# Nanobody design against a bacterial PfkB domain protein

The starting design is a nanobody modelled against a bacterial carbohydrate kinase PfkB domain-containing protein, mainly through its CDR2 and CDR3 loops. All structures and binding outcomes here come from computation, not from measurement.

Target sequence: MKKIETIEDMDKYGKKIIEMGAQNAIVSYGKKGSMFFSKDGHSYISEEIHVNEVVNSVACRDAMISGFIGTLARTSDTLEAYKVAVAAATATAEVLDLPTREEIEKIIPKVVINQFS

Starting nanobody: DVQLVESGGGLVNPGGSLRLSCAASGRTSSNDPMGWFRQAPGKEREFVVAIIREDFTKDAVSLEGRFTISRDNAKNTVYLQINSLRPEDTAVYYCASRRPGGVGDPRDEGGYDYWGQGTLVTVSS

Modelled complex:
């Protein structure tokens, strides 16, 4: 299986997931960030996570999923949900333990998301 | 607040090259998306090229790759390299930056919060 190495590879992979029936997809790219794919055909990319190393990548992924699902259920706004997901993953990468809600909330306004396609 | 100052514009011959500079000062970050736009006489301002991340730039397809953006974080400066200049490239070129935070489309003027004064490029006919 070809390794996903570029943003263009991630875009193709994520769009395929949507094409297969998913309503939303987040594709994580380690400390290089993530991409979000909506069923309307647009894709979005987050900024890189600037830390020396990601201490627990599983915890970051879990935080991202939890942040996304929780925010989507509360607001029904997929881009806001993705923004919170990125903030949660970033906060988790910066600490050894689980981040608090307050730590995540401080990061949310700093999250930069750009439409890729 | 961010201040953007473009420089490097001038009169050039067709087929020539020119490098524009955009110096950023104030509250800046190496992660800020930055872009170049241009406005020809009598026309709407149009997207040229943007740098969103070190590994992600986006350019206007109609410009056929003649416009290249680069960034020097040590100098807080973004460059626009223009090659194979044509008379239709005559325009005022604007640098733009988006503050940290938010969701935007780097091809839209609305995705940028700060703008420079512009620098005029004239390509002789």
């Amino acid at each position: 299986m070809k390794k996903i190495e570029t943003i263009e590879d991630m875009d193709k992979y994520g769009k395929k997931i949507i094409e297969m029936g998913a309503q939303n997809a987040i594709v994580s790219y380690g400390k290089k960030g993530s991409m979000f794919f909506s069923k309307d055909g647009h894709s979005y990319i987050s900024e890189e996570i600037h830390v020396n190393e990601v201490v627990n990548s599983v915890a970051c992924r879990d935080a991202m999923i939890s942040g996304f699902i929780g925010t989507l259920a509360r607001t029904s706004d997929t881009l806001e949900a993705y923004k919170v997901a990125v903030a949660a993953a970033t906060a988790t990468a910066e600490v050894l333990d689980l981040p608090t809600r307050e730590e995540i909330e401080k990061i949310i306004p700093k999250v930069v998301i750009n439409q890729f396609s | 607040d961010v201040q953007l100052v473009e420089s490097g514009g001038g009169l050039v011959n067709p087929g020539g090259s020119l490098r524009l500079s955009c110096a950023a000062s104030g509250r800046t970050s190496s992660n800020d998306p930055m872009g170049w736009f241009r406005q020809a006489p009598g026309k709407e301002r149009e997207f040229v090229v943007a740098i969103i991340r070190e590994d992600f730039t986006k350019d206007a397809v109609s410009l056929e790759g003649r416009f290249t953006i680069s960034r020097d974080n040590a100098k807080n400066t973004v460059y626009l390299q223009i090659n194979s200049l044509r008379p239709e490239d005559t325009a005022v070129y604007y640098c733009a930056s988006r503050r940290p935070g938010g969701v935007g489309d780097p091809r839209d003027e609305g995705g940028y919060d700060y703008w420079g004064q512009g620098t005029l490029v004239t390509v002789s006919s």

Residues are numbered sequentially along each chain, not by an antibody scheme. In CDR3, Gly102 and Gly104 form backbone hydrogen bonds with the target's Val111, Ile113 and Gln115, a stretch running from a loop into the C-terminal strand. Arg98 hydrogen-bonds to target Asn114. In CDR2, Arg53 forms a salt bridge with target Glu48, which also lies near the nanobody's acidic Glu54 and Asp55, while Phe56 rests on target Ile45 and Phe116. In CDR1, Asn31 meets target His50 and Pro33 meets target Val112.

Each candidate is built on and compared with the template, meaning the best design so far.

## Candidate 1: Gly102→Ser

Gly102→Ser in CDR3 is predicted to be very damaging. The glycine makes backbone hydrogen bonds with target Val111 and Ile113, whereas the serine variant has no reliable placement on the target. Serine allows fewer backbone shapes, which this template may not accommodate. The starting design remains the template.

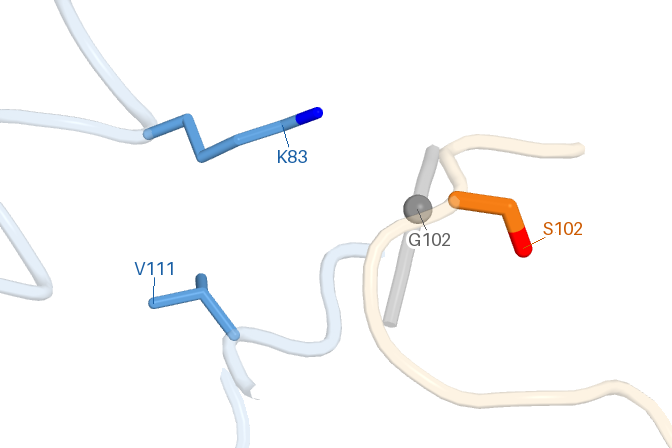
Gly102→Ser near target Lys83 and Val111, with the old side chain in gray, the new one in orange and target residues in blue. In every panel, a dashed line is a polar contact in that particular model; the text counts only contacts that most of the models share.

## Candidate 2: Arg53→Lys, Asp55→Thr, Arg98→Tyr

With Arg53→Lys and Asp55→Thr in CDR2 and Arg98→Tyr in CDR3, predicted binding is far weaker. In the template, Arg53 adds hydrogen bonds to the backbone of target Lys32 and Ser46 to its salt bridge, Asp55 contacts target Ile7, and Arg98 bonds to target Asn114. The new complex is too uncertain to read, so no single substitution can be blamed. All three are dropped.

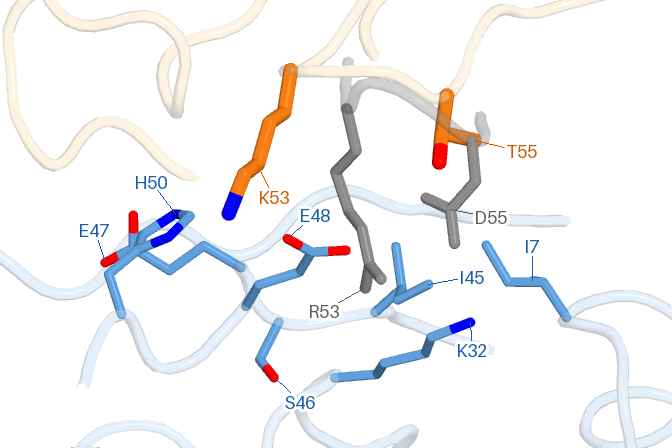
Arg53→Lys and Asp55→Thr laid onto the template's pose, near target Ile7, Lys32, Ser46 and Glu48.

## Candidate 3: Gly104→Arg

The Gly104→Arg variant is predicted to bind more weakly. Gly104 pairs its backbone with target Ile113 and Gln115, and with arginine the binding mode becomes uncertain. A long side chain may be hard to fit where two backbones run so close together. Glycine stays.

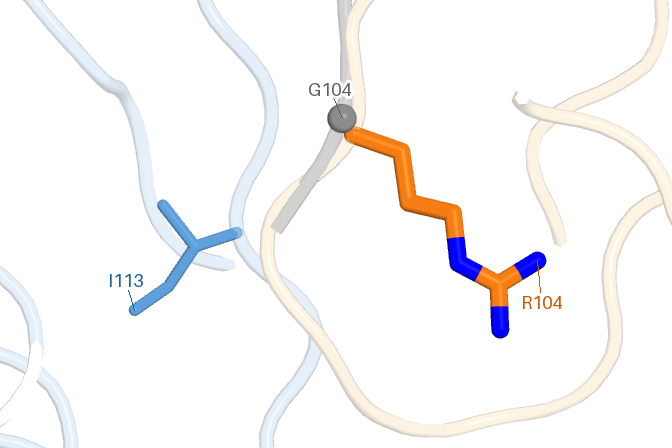
Gly104→Arg beside target Ile113.

## Candidate 4: Arg53→Phe, Phe56→Tyr, Lys58→Tyr

Making Arg53→Phe, Phe56→Tyr and Lys58→Tyr together in CDR2 is predicted to be advantageous. Phe53 gives up arginine's salt bridge and hydrogen bonds and lies against target Ile7, Ile45, Ser46 and Glu47. Tyr56 keeps the contact with target Phe116, trades Ile45 for Ile7 and Glu8 on a target helix, and hydrogen-bonds to Glu8. Where Lys58 only grazed target Phe116, Tyr58 bonds to the backbone of target Gln115.

In CDR3, Pro106 now touches target Asn114 and Arg107 bonds to the backbone of target Phe116. Asn31 loses its bond to target His50, and Val103 its contact with target Tyr44. Aromatic rings probably suit this partly hydrophobic surface, with the tyrosine hydroxyls able to reach polar partners, though the gain belongs to the set as a whole. This candidate becomes the template.

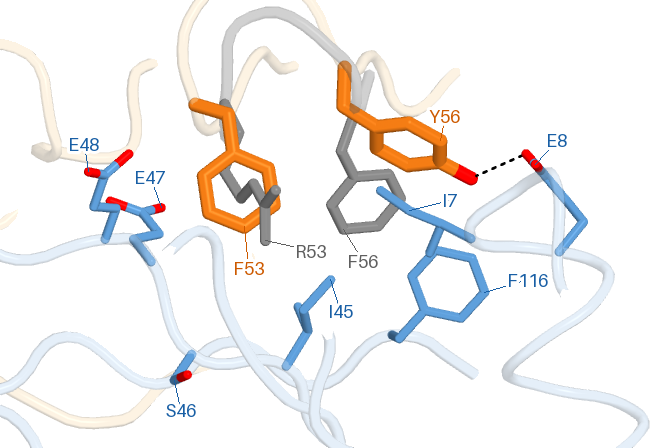
Arg53→Phe and Phe56→Tyr among target Ile7, Glu8, Ile45, Glu47, Glu48 and Phe116.

## Candidate 5: Arg98→Pro

Predicted binding is much weaker after Arg98→Pro. In this template the arginine hydrogen-bonds to both target Asn114 and the backbone of target Ile113. Proline has no hydrogen-bond donor and restricts the base of CDR3, either of which could explain why no dependable complex emerges. Arginine is kept.

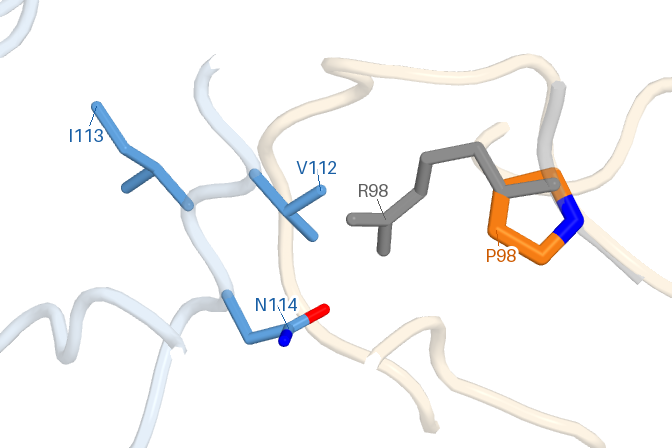
Arg98→Pro laid onto the template's pose, beside target Val112, Ile113 and Asn114.

## Candidate 6: Asn31→Pro, Pro100→Tyr, Gly101→Pro

Asn31→Pro in CDR1, with Pro100→Tyr and Gly101→Pro in CDR3, is predicted to be severely damaging. In the template, Asn31 touches target Glu47 and bonds to the backbone of target Glu48, while Pro100 and Gly101 skim the target around Pro109. The variant cannot be placed with confidence. Adding two prolines and removing another may reshape both loops, but the effects cannot be separated. The template is unchanged.

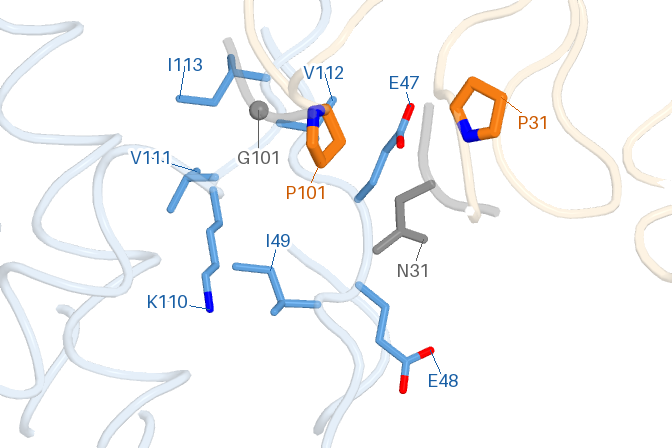
Asn31→Pro and Gly101→Pro laid onto the template's pose, near target Glu47, Glu48 and Lys110 to Ile113.

## Candidate 7: Ile52→Pro

With Ile52→Pro, the nanobody is predicted to bind more weakly. Ile52 makes only light contact with target Ile45, Glu47 and Asn114. Pro52 instead meets target Tyr13, with the nanobody in a different pose. The isoleucine may matter more for the shape of CDR2 than for its own contacts, and it is retained.

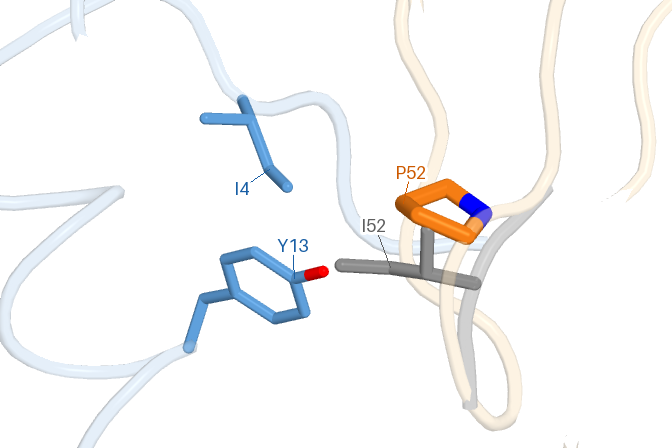
Ile52→Pro with the template laid onto the new pose, near target Ile4 and Tyr13.

## Candidate 8: Val103→Tyr

Val103→Tyr makes predicted binding far weaker. The valine sits against target Ile113, between the two backbone-pairing glycines of CDR3, and the tyrosine variant has no well-defined position. A large ring may crowd a spot suited to a compact hydrophobic group. Valine stays.

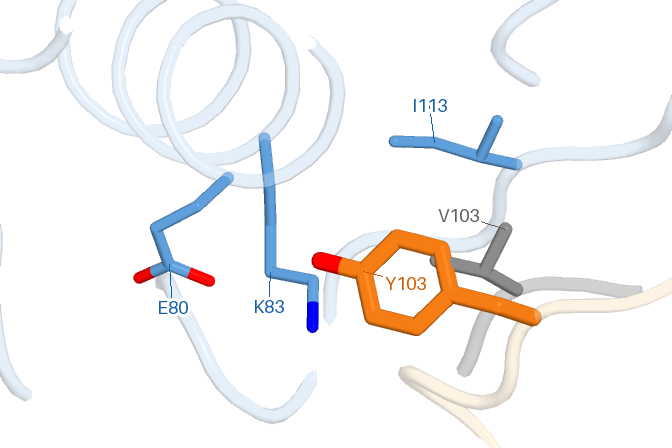
Val103→Tyr laid onto the template's pose, near target Glu80, Lys83 and Ile113.

## Candidate 9: Arg107→Asn

Arg107→Asn is predicted to be highly damaging. Arg107 hydrogen-bonds to the backbone of target Phe116, and the modelled complex becomes unreliable without it. Asparagine may be too short to make that bond, and it lacks a positive charge that could suit the nearby end of the target chain. It is not adopted.

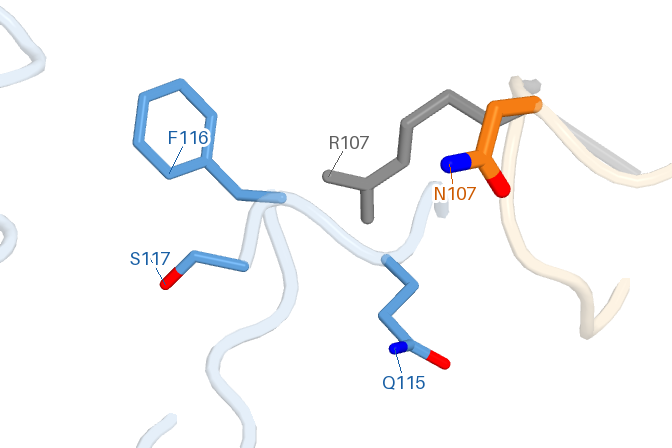
Arg107→Asn laid onto the template's pose, beside target Gln115, Phe116 and Ser117.

## Candidate 10: Arg98→His, Arg99→Val, Pro106→Tyr

Carrying Arg98→His, Arg99→Val and Pro106→Tyr in CDR3, this candidate is predicted to bind much more weakly. Arg98 and Pro106 both engage target Asn114 in the template, while Arg99 just brushes target Pro109. No trustworthy arrangement is found for the variant. Losing Arg98's bonds would fit candidate 5, but the other substitutions may contribute. None is carried forward.

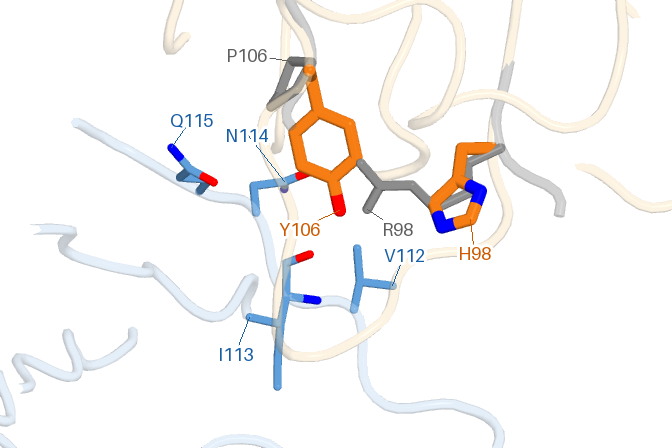
Arg98→His and Pro106→Tyr laid onto the template's pose, along target Val112 to Gln115.

## Candidate 11: Gly101→Tyr

Predicted binding is weaker with Gly101→Tyr. The glycine lightly touches target Pro109 to Val112, and the tyrosine settles against target Lys110. However, Pro33 loses its contact with target Val112, and Arg98 its bond to the backbone of target Ile113. The ring seems to gain one contact by unseating others, so glycine remains.

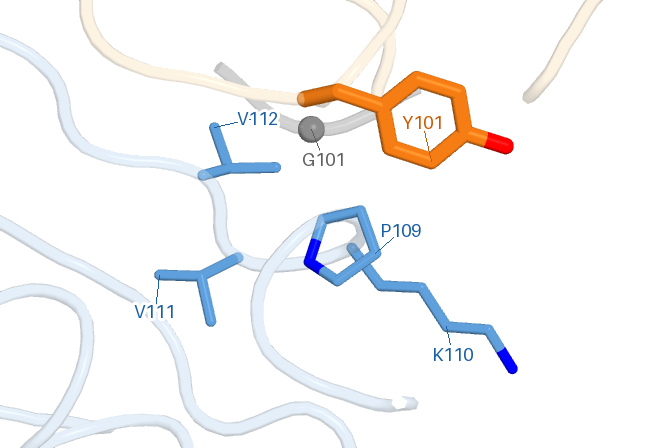
Gly101→Tyr beside target Pro109, Lys110, Val111 and Val112.

## Candidate 12: Asp105→Asn

The Asp105→Asn variant is predicted to bind more tightly. Both residues lie against target Gln115, so the contacts do not explain the difference. Asparagine keeps the size while removing a negative charge, which may help against a target that is acidic overall. This candidate becomes the template.

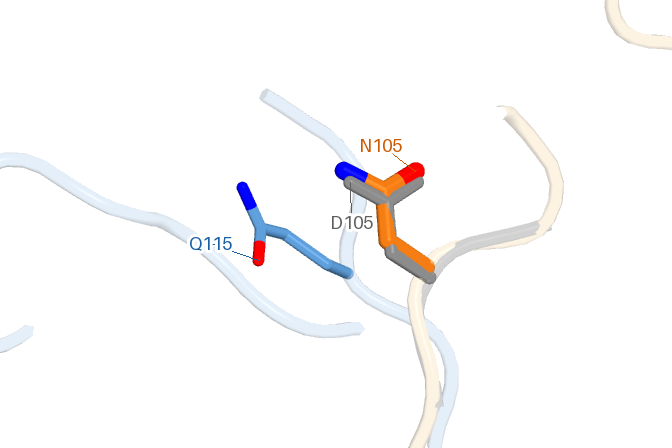
Asp105→Asn beside target Gln115.

## Candidate 13: Pro106→Asp

Pro106→Asp is predicted to be very damaging. The proline ring rests on target Asn114, whereas the aspartate variant gives no dependable binding mode. Proline may hold this part of CDR3 in shape, and aspartate both loosens the backbone and brings a charge to the interface. Proline is kept.

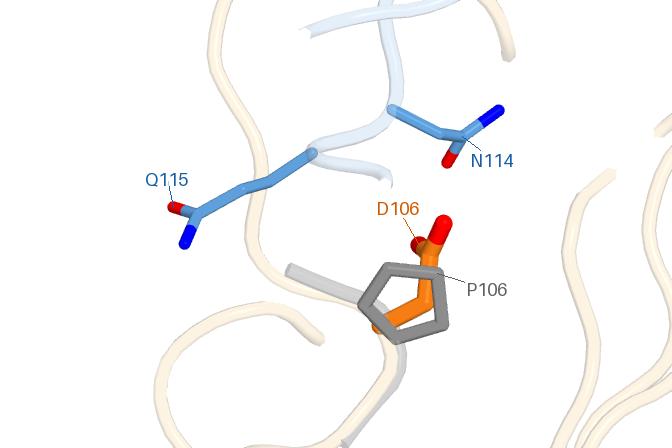
Pro106→Asp laid onto the template's pose, beside target Asn114 and Gln115.

## Candidate 14: Tyr58→Ser

After Tyr58→Ser, predicted binding is far weaker. Tyr58 hydrogen-bonds to the backbone of target Gln115, but Ser58 makes no consistent contact with the target. Both carry a hydroxyl, so the reach and bulk of the ring are probably what matter. Tyrosine stays.

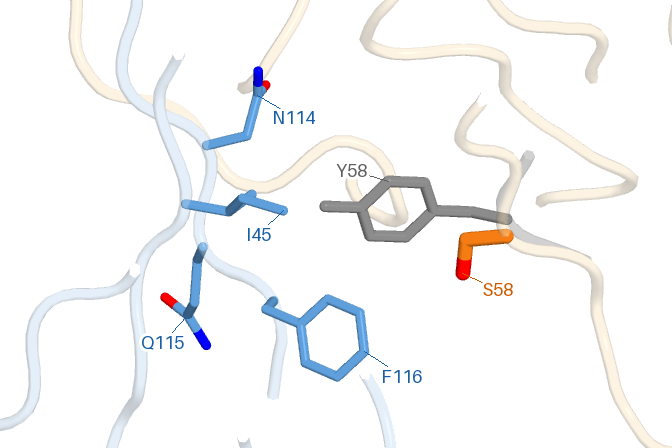
Tyr58→Ser near target Ile45, Asn114, Gln115 and Phe116.

## Candidate 15: Pro33→Leu

Pro33→Leu in CDR1 is predicted to be severely damaging. Pro33 fits against target Val112, and with leucine the nanobody's placement is uncertain. Leucine is also hydrophobic, which suggests that proline's compact, rigid shape is what counts. The template is unchanged.

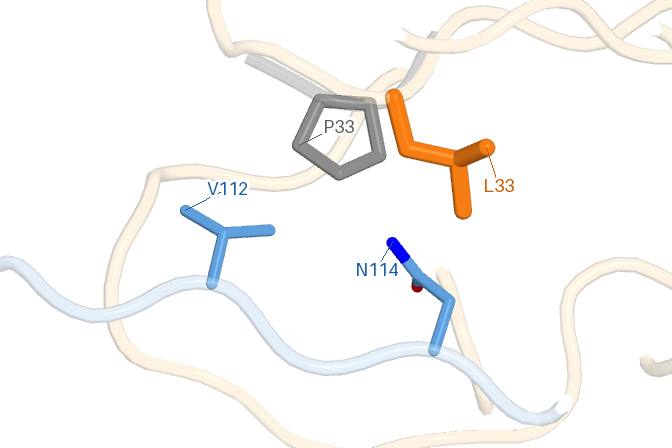
Pro33→Leu laid onto the template's pose, near target Val112 and Asn114.

## Candidate 16: Gly102→Ser

On the current template, Gly102→Ser is predicted to be advantageous. Ser102 keeps glycine's backbone bond with target Ile113 but loses the one with target Val111. Its neighbors move into closer contact: Pro100 lies against target Lys110, and the Gly101 backbone bonds to target Lys83 and to the backbone of target Pro109.

The same substitution is predicted to be very damaging in candidate 1. The CDR2 substitutions and Asn105 added since then may let the loop settle differently, though which of them matters is unknown. This candidate becomes the template.

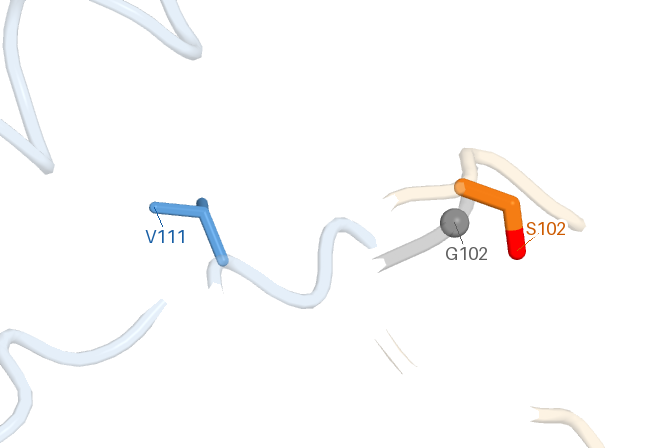
Gly102→Ser beside target Val111.

## Final design

Candidate 16 is the best design overall, predicted to bind far more tightly than the start and with a confidently modelled interface. It carries Arg53→Phe, Phe56→Tyr, Lys58→Tyr, Gly102→Ser and Asp105→Asn.

Final sequence: DVQLVESGGGLVNPGGSLRLSCAASGRTSSNDPMGWFRQAPGKEREFVVAIIFEDYTYDAVSLEGRFTISRDNAKNTVYLQINSLRPEDTAVYYCASRRPGSVGNPRDEGGYDYWGQGTLVTVSS

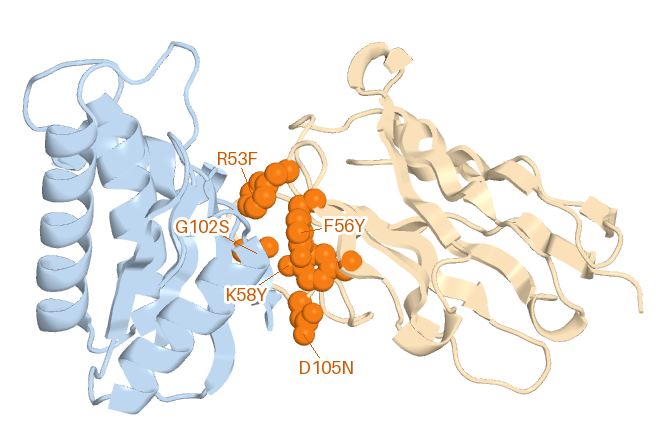
The final complex, with the target in pale blue, the nanobody in pale orange and side chains that differ from the start as orange spheres.

## What the target wants from a binder

The predictions favor a CDR3 that follows target Pro109 to Gln115 through backbone hydrogen bonds. That calls for glycine at nanobody positions 101 and 104, a compact valine at 103 and a small residue at 102, where the value of serine depends on the rest of the design. Arg98 and Arg107 supply further bonds to the target's backbone. Pro33 and Pro106 offer rigid surfaces to target Val112 and Asn114, and neutral asparagine is preferred to aspartate at 105.

In CDR2, the predictions favor keeping Ile52 and placing aromatic residues over target Ile7, Ile45 and Phe116. Phe53, Tyr56 and Tyr58 do this as a group, with the tyrosines also bonding to target Glu8 and the Gln115 backbone. Only Tyr58 is tested on its own.

The predictions disfavor bulky side chains at 101, 103 and 104, proline at 52 or 98, shorter residues at 58 or 107, leucine at 33 and aspartate at 106.